# A nanobody at the helices and strands of YlqD

The starting design is a 121-residue nanobody modelled against YlqD, a protein from Bacillaceae.

Target sequence: MKIIKKIAVKQVLTEESKRVISHKLQFEGSQLRKECEQLLFEMKKAERSTKGKFNALRTSFLKEIERREAKLKSIEFQLEQLEIVPLGTEIKESEVEAILEIKEGDHWDKIAKEIIVENGIVKEIRRG

Starting nanobody: QVQLQESGGGLVQAGGSLRLSCAASGRTDSILAMGWFRQAPGTEREFVAAINWSTGITYYADSVKGRFTISIDKAKNTVYLQMNSLKPEDTAVYYCAALSLTGSLSLSFYWGQGTQVTVSS

In silico complex, binder last:
Amino acid sequence: MKIIKKIAVKQVLTEESKRVISHKLQFEGSQLRKECEQLLFEMKKAERSTKGKFNALRTSFLKEIERREAKLKSIEFQLEQLEIVPLGTEIKESEVEAILEIKEGDHWDKIAKEIIVENGIVKEIRRG
Amino acid sequence: QVQLQESGGGLVQAGGSLRLSCAASGRTDSILAMGWFRQAPGTEREFVAAINWSTGITYYADSVKGRFTISIDKAKNTVYLQMNSLKPEDTAVYYCAALSLTGSLSLSFYWGQGTQVTVSS
Repeated sequence: MKIIKKIAVKQVLTEESKRVISHKLQFEGSQLRKECEQLLFEMKKAERSTKGKFNALRTSFLKEIERREAKLKSIEFQLEQLEIVPLGTEIKESEVEAILEIKEGDHWDKIAKEIIVENGIVKEIRRG
Repeated sequence: QVQLQESGGGLVQAGGSLRLSCAASGRTDSILAMGWFRQAPGTEREFVAAINWSTGITYYADSVKGRFTISIDKAKNTVYLQMNSLKPEDTAVYYCAALSLTGSLSLSFYWGQGTQVTVSS
């Protein structure tokens, strides 16, 4: 008899996988910094066009800059939290649906439960 | 997808105490850290406290050190914030946050709806 079961996919945190995660966060941070620079430039340009008297326009630009600065602080915190997670820690990343074959006499606890990925390689298919 | 539900906010006199709770549901086995942020009207959301899920290491903003204590109950997927010696400056909406690993080795920050804490003088 065939069944469909959701199988957890867990990542082993290694120096390499932490570096991959960190690089993505750092790239996001660099994009946010560029957006802040662009918003500041557009705000100053708009103030000169309205002769610097448009307080509501300035407030709108400052709000968008502040939102991005808050995200940058969040990214800094995420990098700090990632750094202190011990190497070798297994963390669930996703699930997959697997087609499993079962028969009478099979040990229920030995049905596949998790796939462990380390540095892009299936390291283990963990059972019971 | 992590869902967060805060509780425990309210009105309290200066010098008083409150305990906030945040229950996580959904993909809770992907959580790396949980914590609390707060936002007063007209200000940016600011970090208050966090706890690393795997190590139990805690972090606090300087403004709350010695007064607030963060803790977890992993069995209930719940984080707590014990707030003692409350000051009017602590008045804010308190947001629970979860840092989670998502697909393709990415991190995501999930937010609760917030709970109001008001400290009267």

Numbering runs sequentially along each chain, without an antibody scheme. The nanobody's CDR1 meets target strand residues I91 and K92, while CDR2 and part of the framework lie along the helix bearing F77, Q81 and I84. CDR3 spans that helix, the strand at E93 and another helix around I21.

Every structure and binding outcome here is computed, not measured. Each step edits the binder and is compared with the parent sequence, the best design so far.

## Side chains of CDR1 and CDR3

Step 1 makes S30T, L99F and L105I. S30 hydrogen-bonds to the target's K92 backbone, L99 rests on target Q78 and Q81, and L105 nestles among target Q11, S17, V20 and I21. How would you describe the impact on binding?

Prediction: strongly negative, most likely. No reliable pose emerges, so no single edit can be blamed.

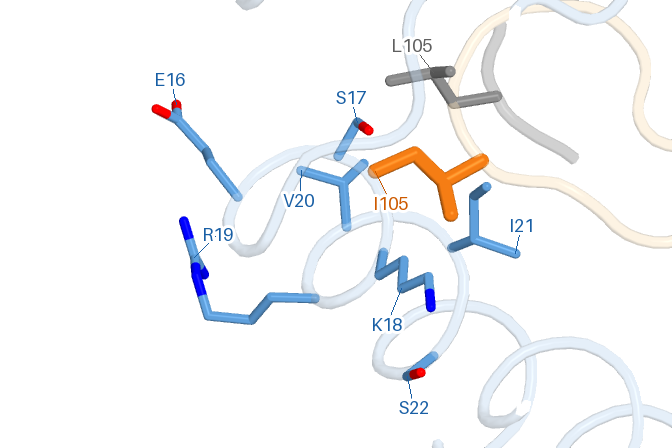
L105I laid onto the parent's pose near target S17, V20 and I21, with the old side chain gray, the new one orange and target residues blue. Each close-up shows one of several predicted models, with close polar atoms joined by dashes; the text counts only contacts that most of the models share.

Step 2 combines L101N, L105M and F109L. Besides L105's pocket, this involves L101 against target Q11, I91 and E93, and F109 against target F77 and Q78. Does the grip weaken or strengthen?

Prediction: it weakens greatly, and the binder has no dependable placement. Making L101 polar while shrinking F109 may remove too much hydrophobic contact.

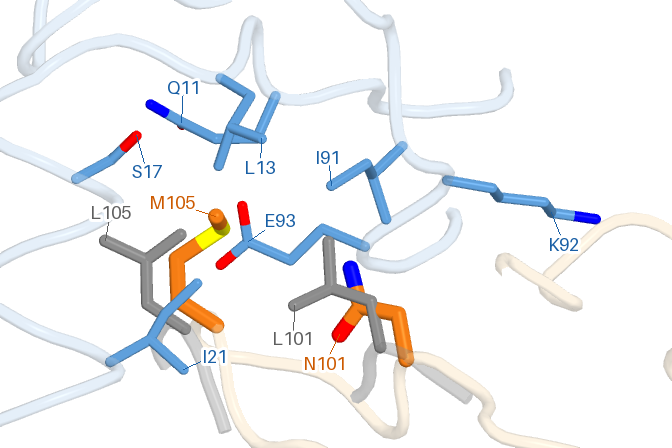
L105M and L101N near target Q11, I21, I91 and E93.

Step 3 pairs L105I, in the same pocket, with A33L, where alanine touches target Q81. Is this expected to enhance or reduce affinity?

Prediction: reduce it sharply, again without a trustworthy pose. Leucine may crowd Q81, or isoleucine's branching near the backbone may fit the pocket poorly.

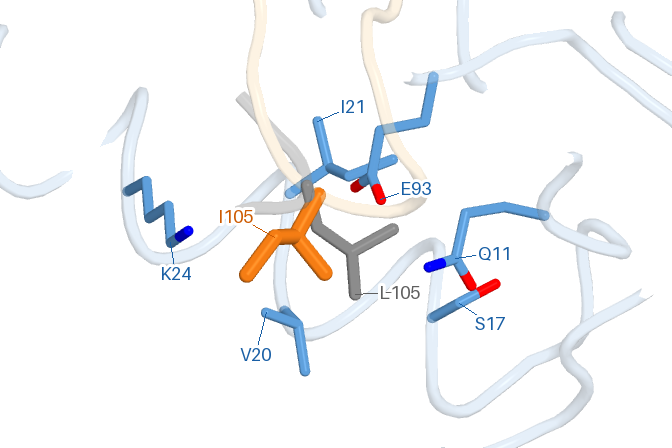
L105I laid onto the parent's pose near target Q11, V20 and I21.

Step 4 makes L32I, L99G and F109N. L32 contacts target V85 and I91, while L99 and F109 cover target F77, Q78 and Q81. What is the impact on binding?

Prediction: very negative, most likely, with the pose unresolved. Glycine and asparagine plausibly leave that helix without its nonpolar cover.

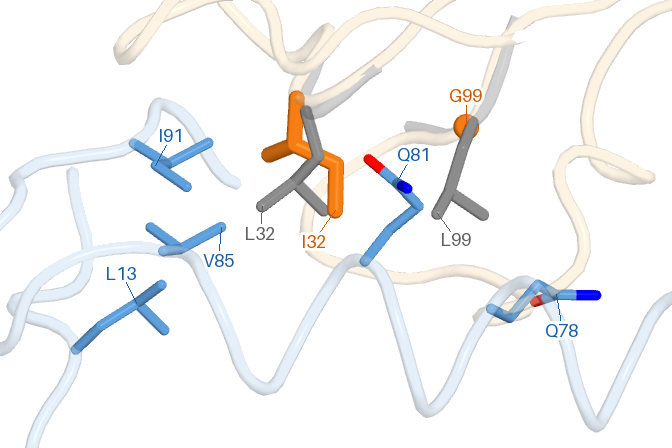
L32I and L99G laid onto the parent's pose near target Q78, Q81, V85 and I91.

## Around target K92 and E93

Step 5 introduces G103P and S104G. G103 only grazes target E93, and the backbone of S104 hydrogen-bonds to target K24 and E93. Do these edits loosen or tighten the grip?

Prediction: they tighten it, and both enter the parent sequence. G104 keeps the backbone bonds, P103 brushes target E93 and S94, and binder L32 loses touch with V85. The contacts do not explain the gain, though rigid proline beside flexible glycine may favor the bound loop shape.

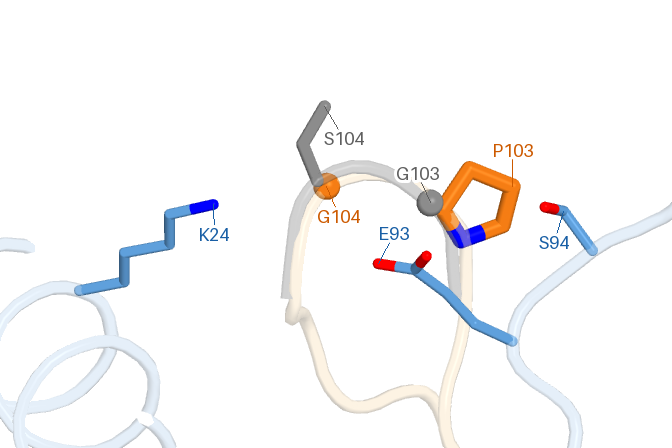
G103P and S104G beside target K24, E93 and S94.

Step 6 makes R27M, Y59R and T102S. R27 hydrogen-bonds to the target's E93 backbone but sits near the like-charged K92. Y59 lies on target Q81 and I84, and T102 skims E93. Is affinity expected to rise or fall?

Prediction: neither, so the parent sequence stays. M27 leans on K92, R59 forms a salt bridge with target E80, and S102 still skims E93. These gains may offset the lost hydrogen bond and tyrosine packing.

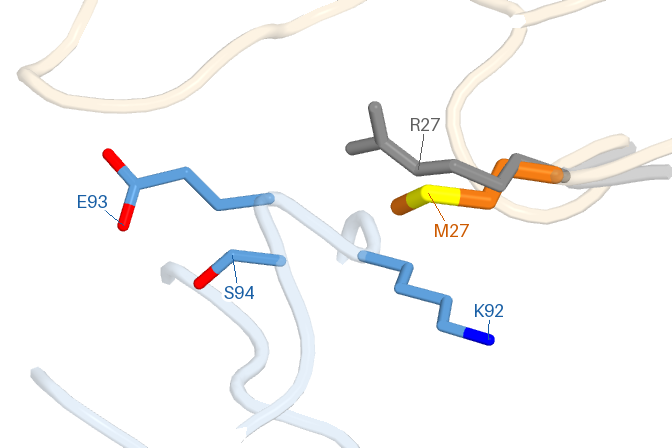
R27M beside target K92, E93 and S94.

Step 7 tries S30N, N52V and L101Y. S30 bonds to the target's K92 backbone, and L101 contacts target Q11, I91 and E93. N52 touches target I84 and hydrogen-bonds to both the side chain and backbone of Q81. How does binding fare?

Prediction: worse, most likely. N30 keeps its bond and adds I91, while Y101 gains a bond to E93 but leaves Q11. V52 retains only I84, and binder R27 and D29 lose their bonds to the strand. These lost hydrogen bonds probably outweigh the additions, which include new framework contacts.

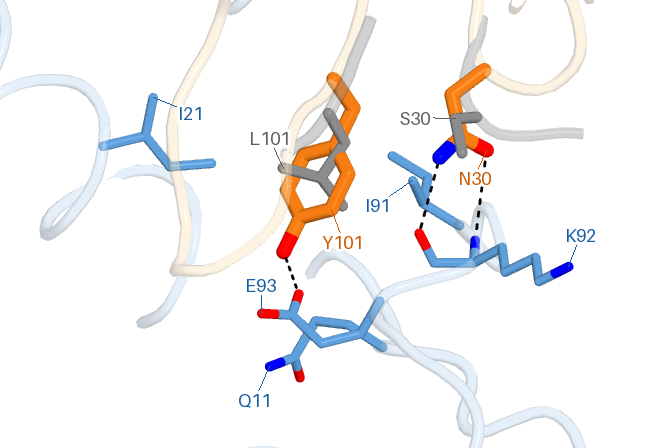
L101Y and S30N near target Q11, I91, K92 and E93.

Step 8 pairs D29N with A33V. D29 holds target K92 through packing, a salt bridge and a backbone-to-backbone hydrogen bond, and A33 touches target Q81. Does this weaken or strengthen the grip?

Prediction: it weakens it severely, leaving no credible pose. Asparagine removes the charge, but this is also another setback involving a larger residue at 33, suggesting little room there.

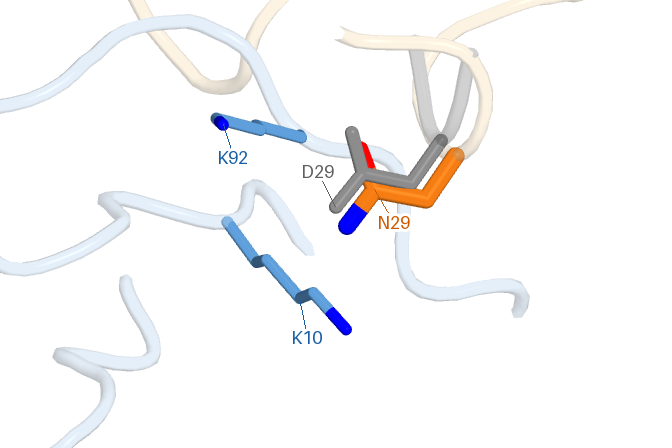
D29N laid onto the parent's pose near target K10 and K92.

## Near target Q81 and K24

Step 9 combines L32Y and F109L. L32 now touches only target I91, and F109 sits against target F77 and Q78. Should we expect higher or lower affinity?

Prediction: much lower. Y32 reaches target Q81 and V85 as well, and L109 adds target S74. However, binder N52 loses both bonds to Q81, and D29 loses its backbone bond to K92. The bulky tyrosine may push these partners apart.

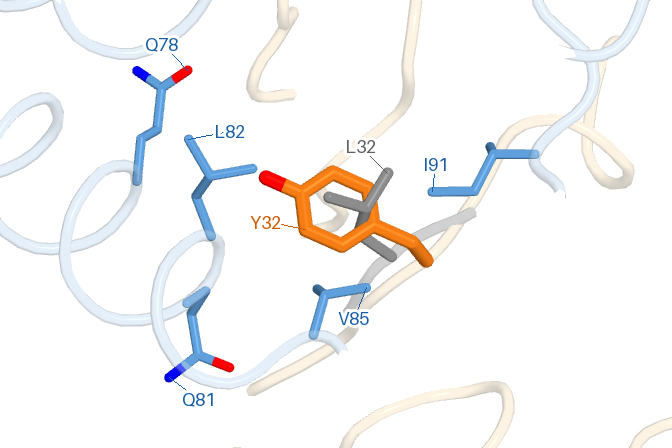
L32Y among target Q81, V85 and I91.

Step 10 makes S30W, N52Q and G104W. The old residues hydrogen-bond to target K92, to Q81, and to K24 and E93, respectively. How would you describe the effect?

Prediction: heavily negative, most likely, with no settled pose. All three side chains grow, which could disturb closely spaced hydrogen bonds.

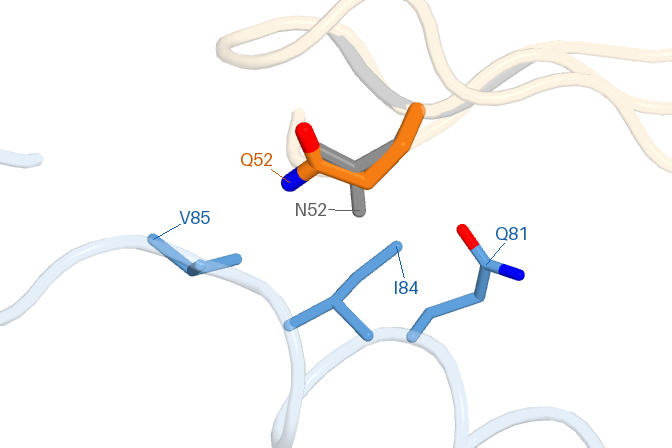
N52Q laid onto the parent's pose near target Q81, I84 and V85.

Step 11 tries D29Q and S106L. D29 has its salt bridge and backbone bond with target K92, while S106 now makes only slight contact with target K24. Is the grip weaker or stronger?

Prediction: essentially unchanged, and the parent sequence stays. Q29 keeps the backbone bond and packing, and L106 rests against K24. The salt bridge appears dispensable, unless the leucine compensates, which casts more suspicion on A33V in step 8.

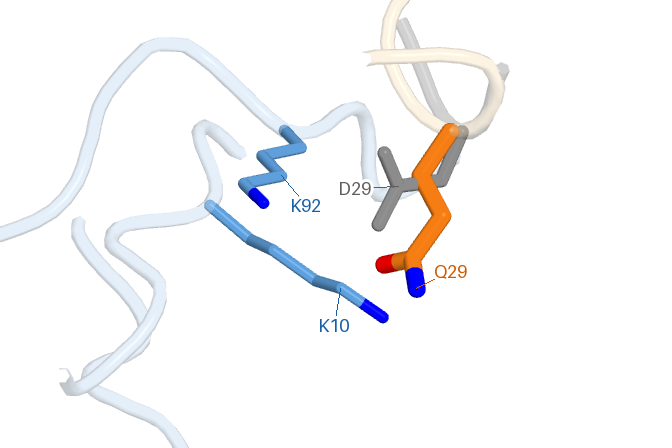
D29Q near target K10 and K92.

Step 12 makes L99H, P103S and S106D. L99 covers target Q78 and Q81, P103 brushes target E93 and S94, and S106 grazes target K24. Are these edits expected to enhance or reduce affinity?

Prediction: reduce it greatly, with no convincing placement. Losing leucine's fit or proline's stiffness could be responsible.

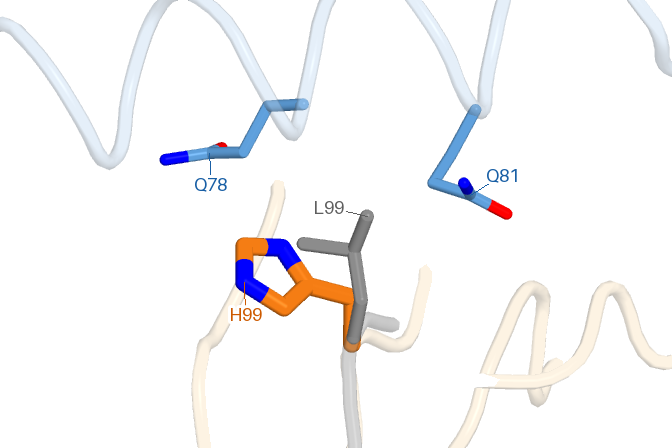
L99H laid onto the parent's pose near target Q78 and Q81.

Step 13 introduces L105Y, S106R and L107F. L105 fills the pocket by target V20 and I21, S106 lies near target K24, and L107 touches I21. What happens to binding?

Prediction: a large loss, most likely, and the pose is uncertain. Two aromatic rings may overfill the space around I21, and arginine could repel K24.

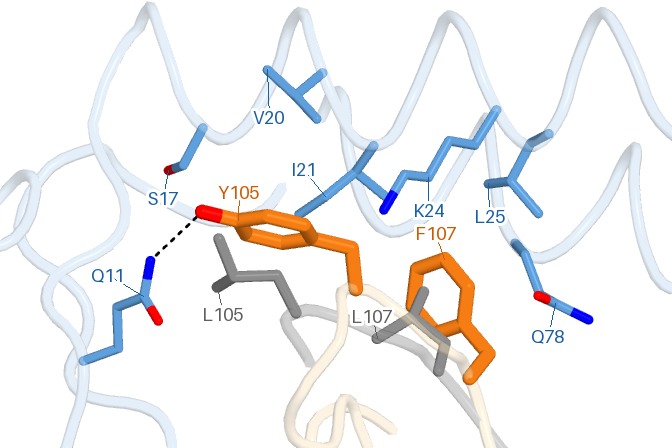
L105Y and L107F near target V20, I21 and K24.

## CDR2 and the neighbouring loops

Step 14 makes G56L, Y59K and S108A. Y59 lies on target Q81 and I84, while G56 and S108 have no lasting target contact. Do the edits weaken or strengthen the grip?

Prediction: they strengthen it, and all three join the parent sequence. K59 packs against target E80 and forms a salt bridge with it, binder L32 regains V85, and binder E44 no longer sits close to the like-charged target E66. The bridge plausibly helps, but R59 made one in step 6 without a net gain. L56 and A108 still lack steady contact and may contribute through loop shape.

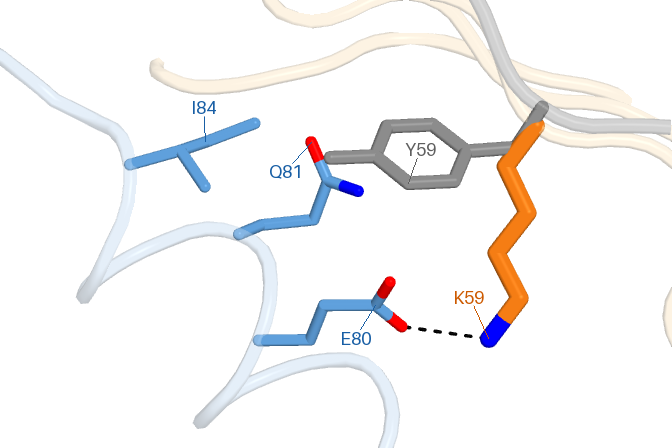
Y59K beside target E80, Q81 and I84.

Step 15 pairs K59N with G104H. K59 bridges to target E80, and the G104 backbone bonds to target K24 and E93. Is affinity expected to rise or fall?

Prediction: fall steeply. The binder adopts a different pose, with N59 meeting target G52, K53 and N55, and H104 just reaching target Q38. Losing the charge and crowding the CDR3 turn may both disfavor the original site.

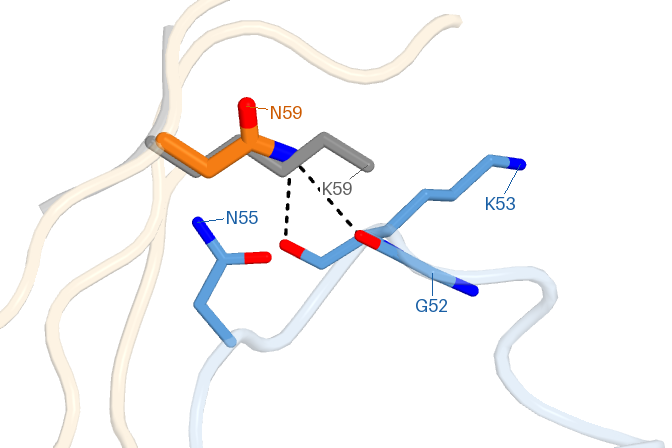
K59N near target G52, K53 and N55, with the parent binder laid onto the variant's pose.

Step 16 combines L32Y and T102D. L32 contacts target L82, V85 and I91, and T102 skims target E93. How would you describe the impact?

Prediction: strongly negative, most likely. Y32 trades L82 for Q81, and D102 remains at the fringe of E93. Binder L107 gains target L25 and L82, while L105 leaves S17. As in step 9, tyrosine may distort the fit, and here two acidic side chains may also repel each other.

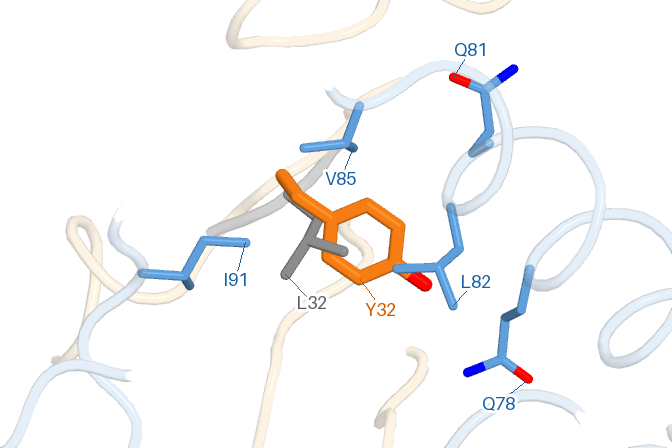
L32Y among target Q81, L82, V85 and I91.

## What this target wants

The best design comes from step 14 and carries G56L, Y59K, G103P, S104G and S108A. It is predicted to bind far better than the starting design, with a confidently modelled interface.

Final nanobody: QVQLQESGGGLVQAGGSLRLSCAASGRTDSILAMGWFRQAPGTEREFVAAINWSTLITKYADSVKGRFTISIDKAKNTVYLQMNSLKPEDTAVYYCAALSLTPGLSLAFYWGQGTQVTVSS

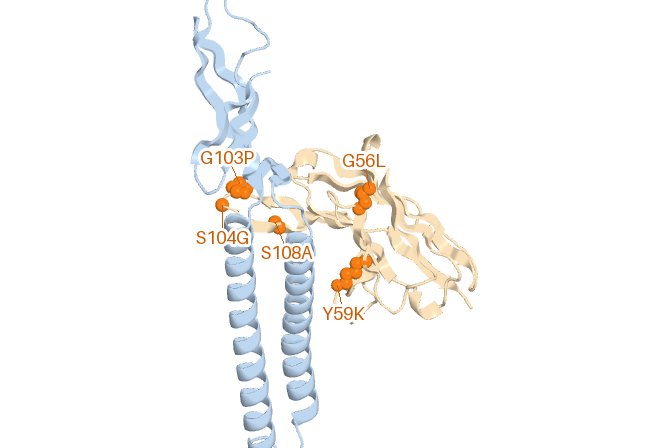
The final complex, with the target pale blue, the binder pale orange and side chains that differ from the start as orange spheres.

Because the edits always come in groups, lessons about single positions are inferences. The predictions favor keeping the binder's nonpolar core: L105 and L107 by target I21, L101 by I91, L32 by L82, V85 and I91, and L99 and F109 along the F77 to Q81 helix. They favor a small residue at binder position 33 and N52 to hydrogen-bond with target Q81.

They also favor the binder's P103 and G104 turn, with backbone bonds to target K24 and E93, and K59 opposite target E80. At binder position 29, the backbone bond to target K92 seems more important than the charge.

The models discourage bulky residues at binder positions 32, 33 and 104, and any replacement of the core side chains, since even similar ones accompany large predicted losses. Extra contacts seem to be of little value when they cost the hydrogen bonds to target Q81 and K92.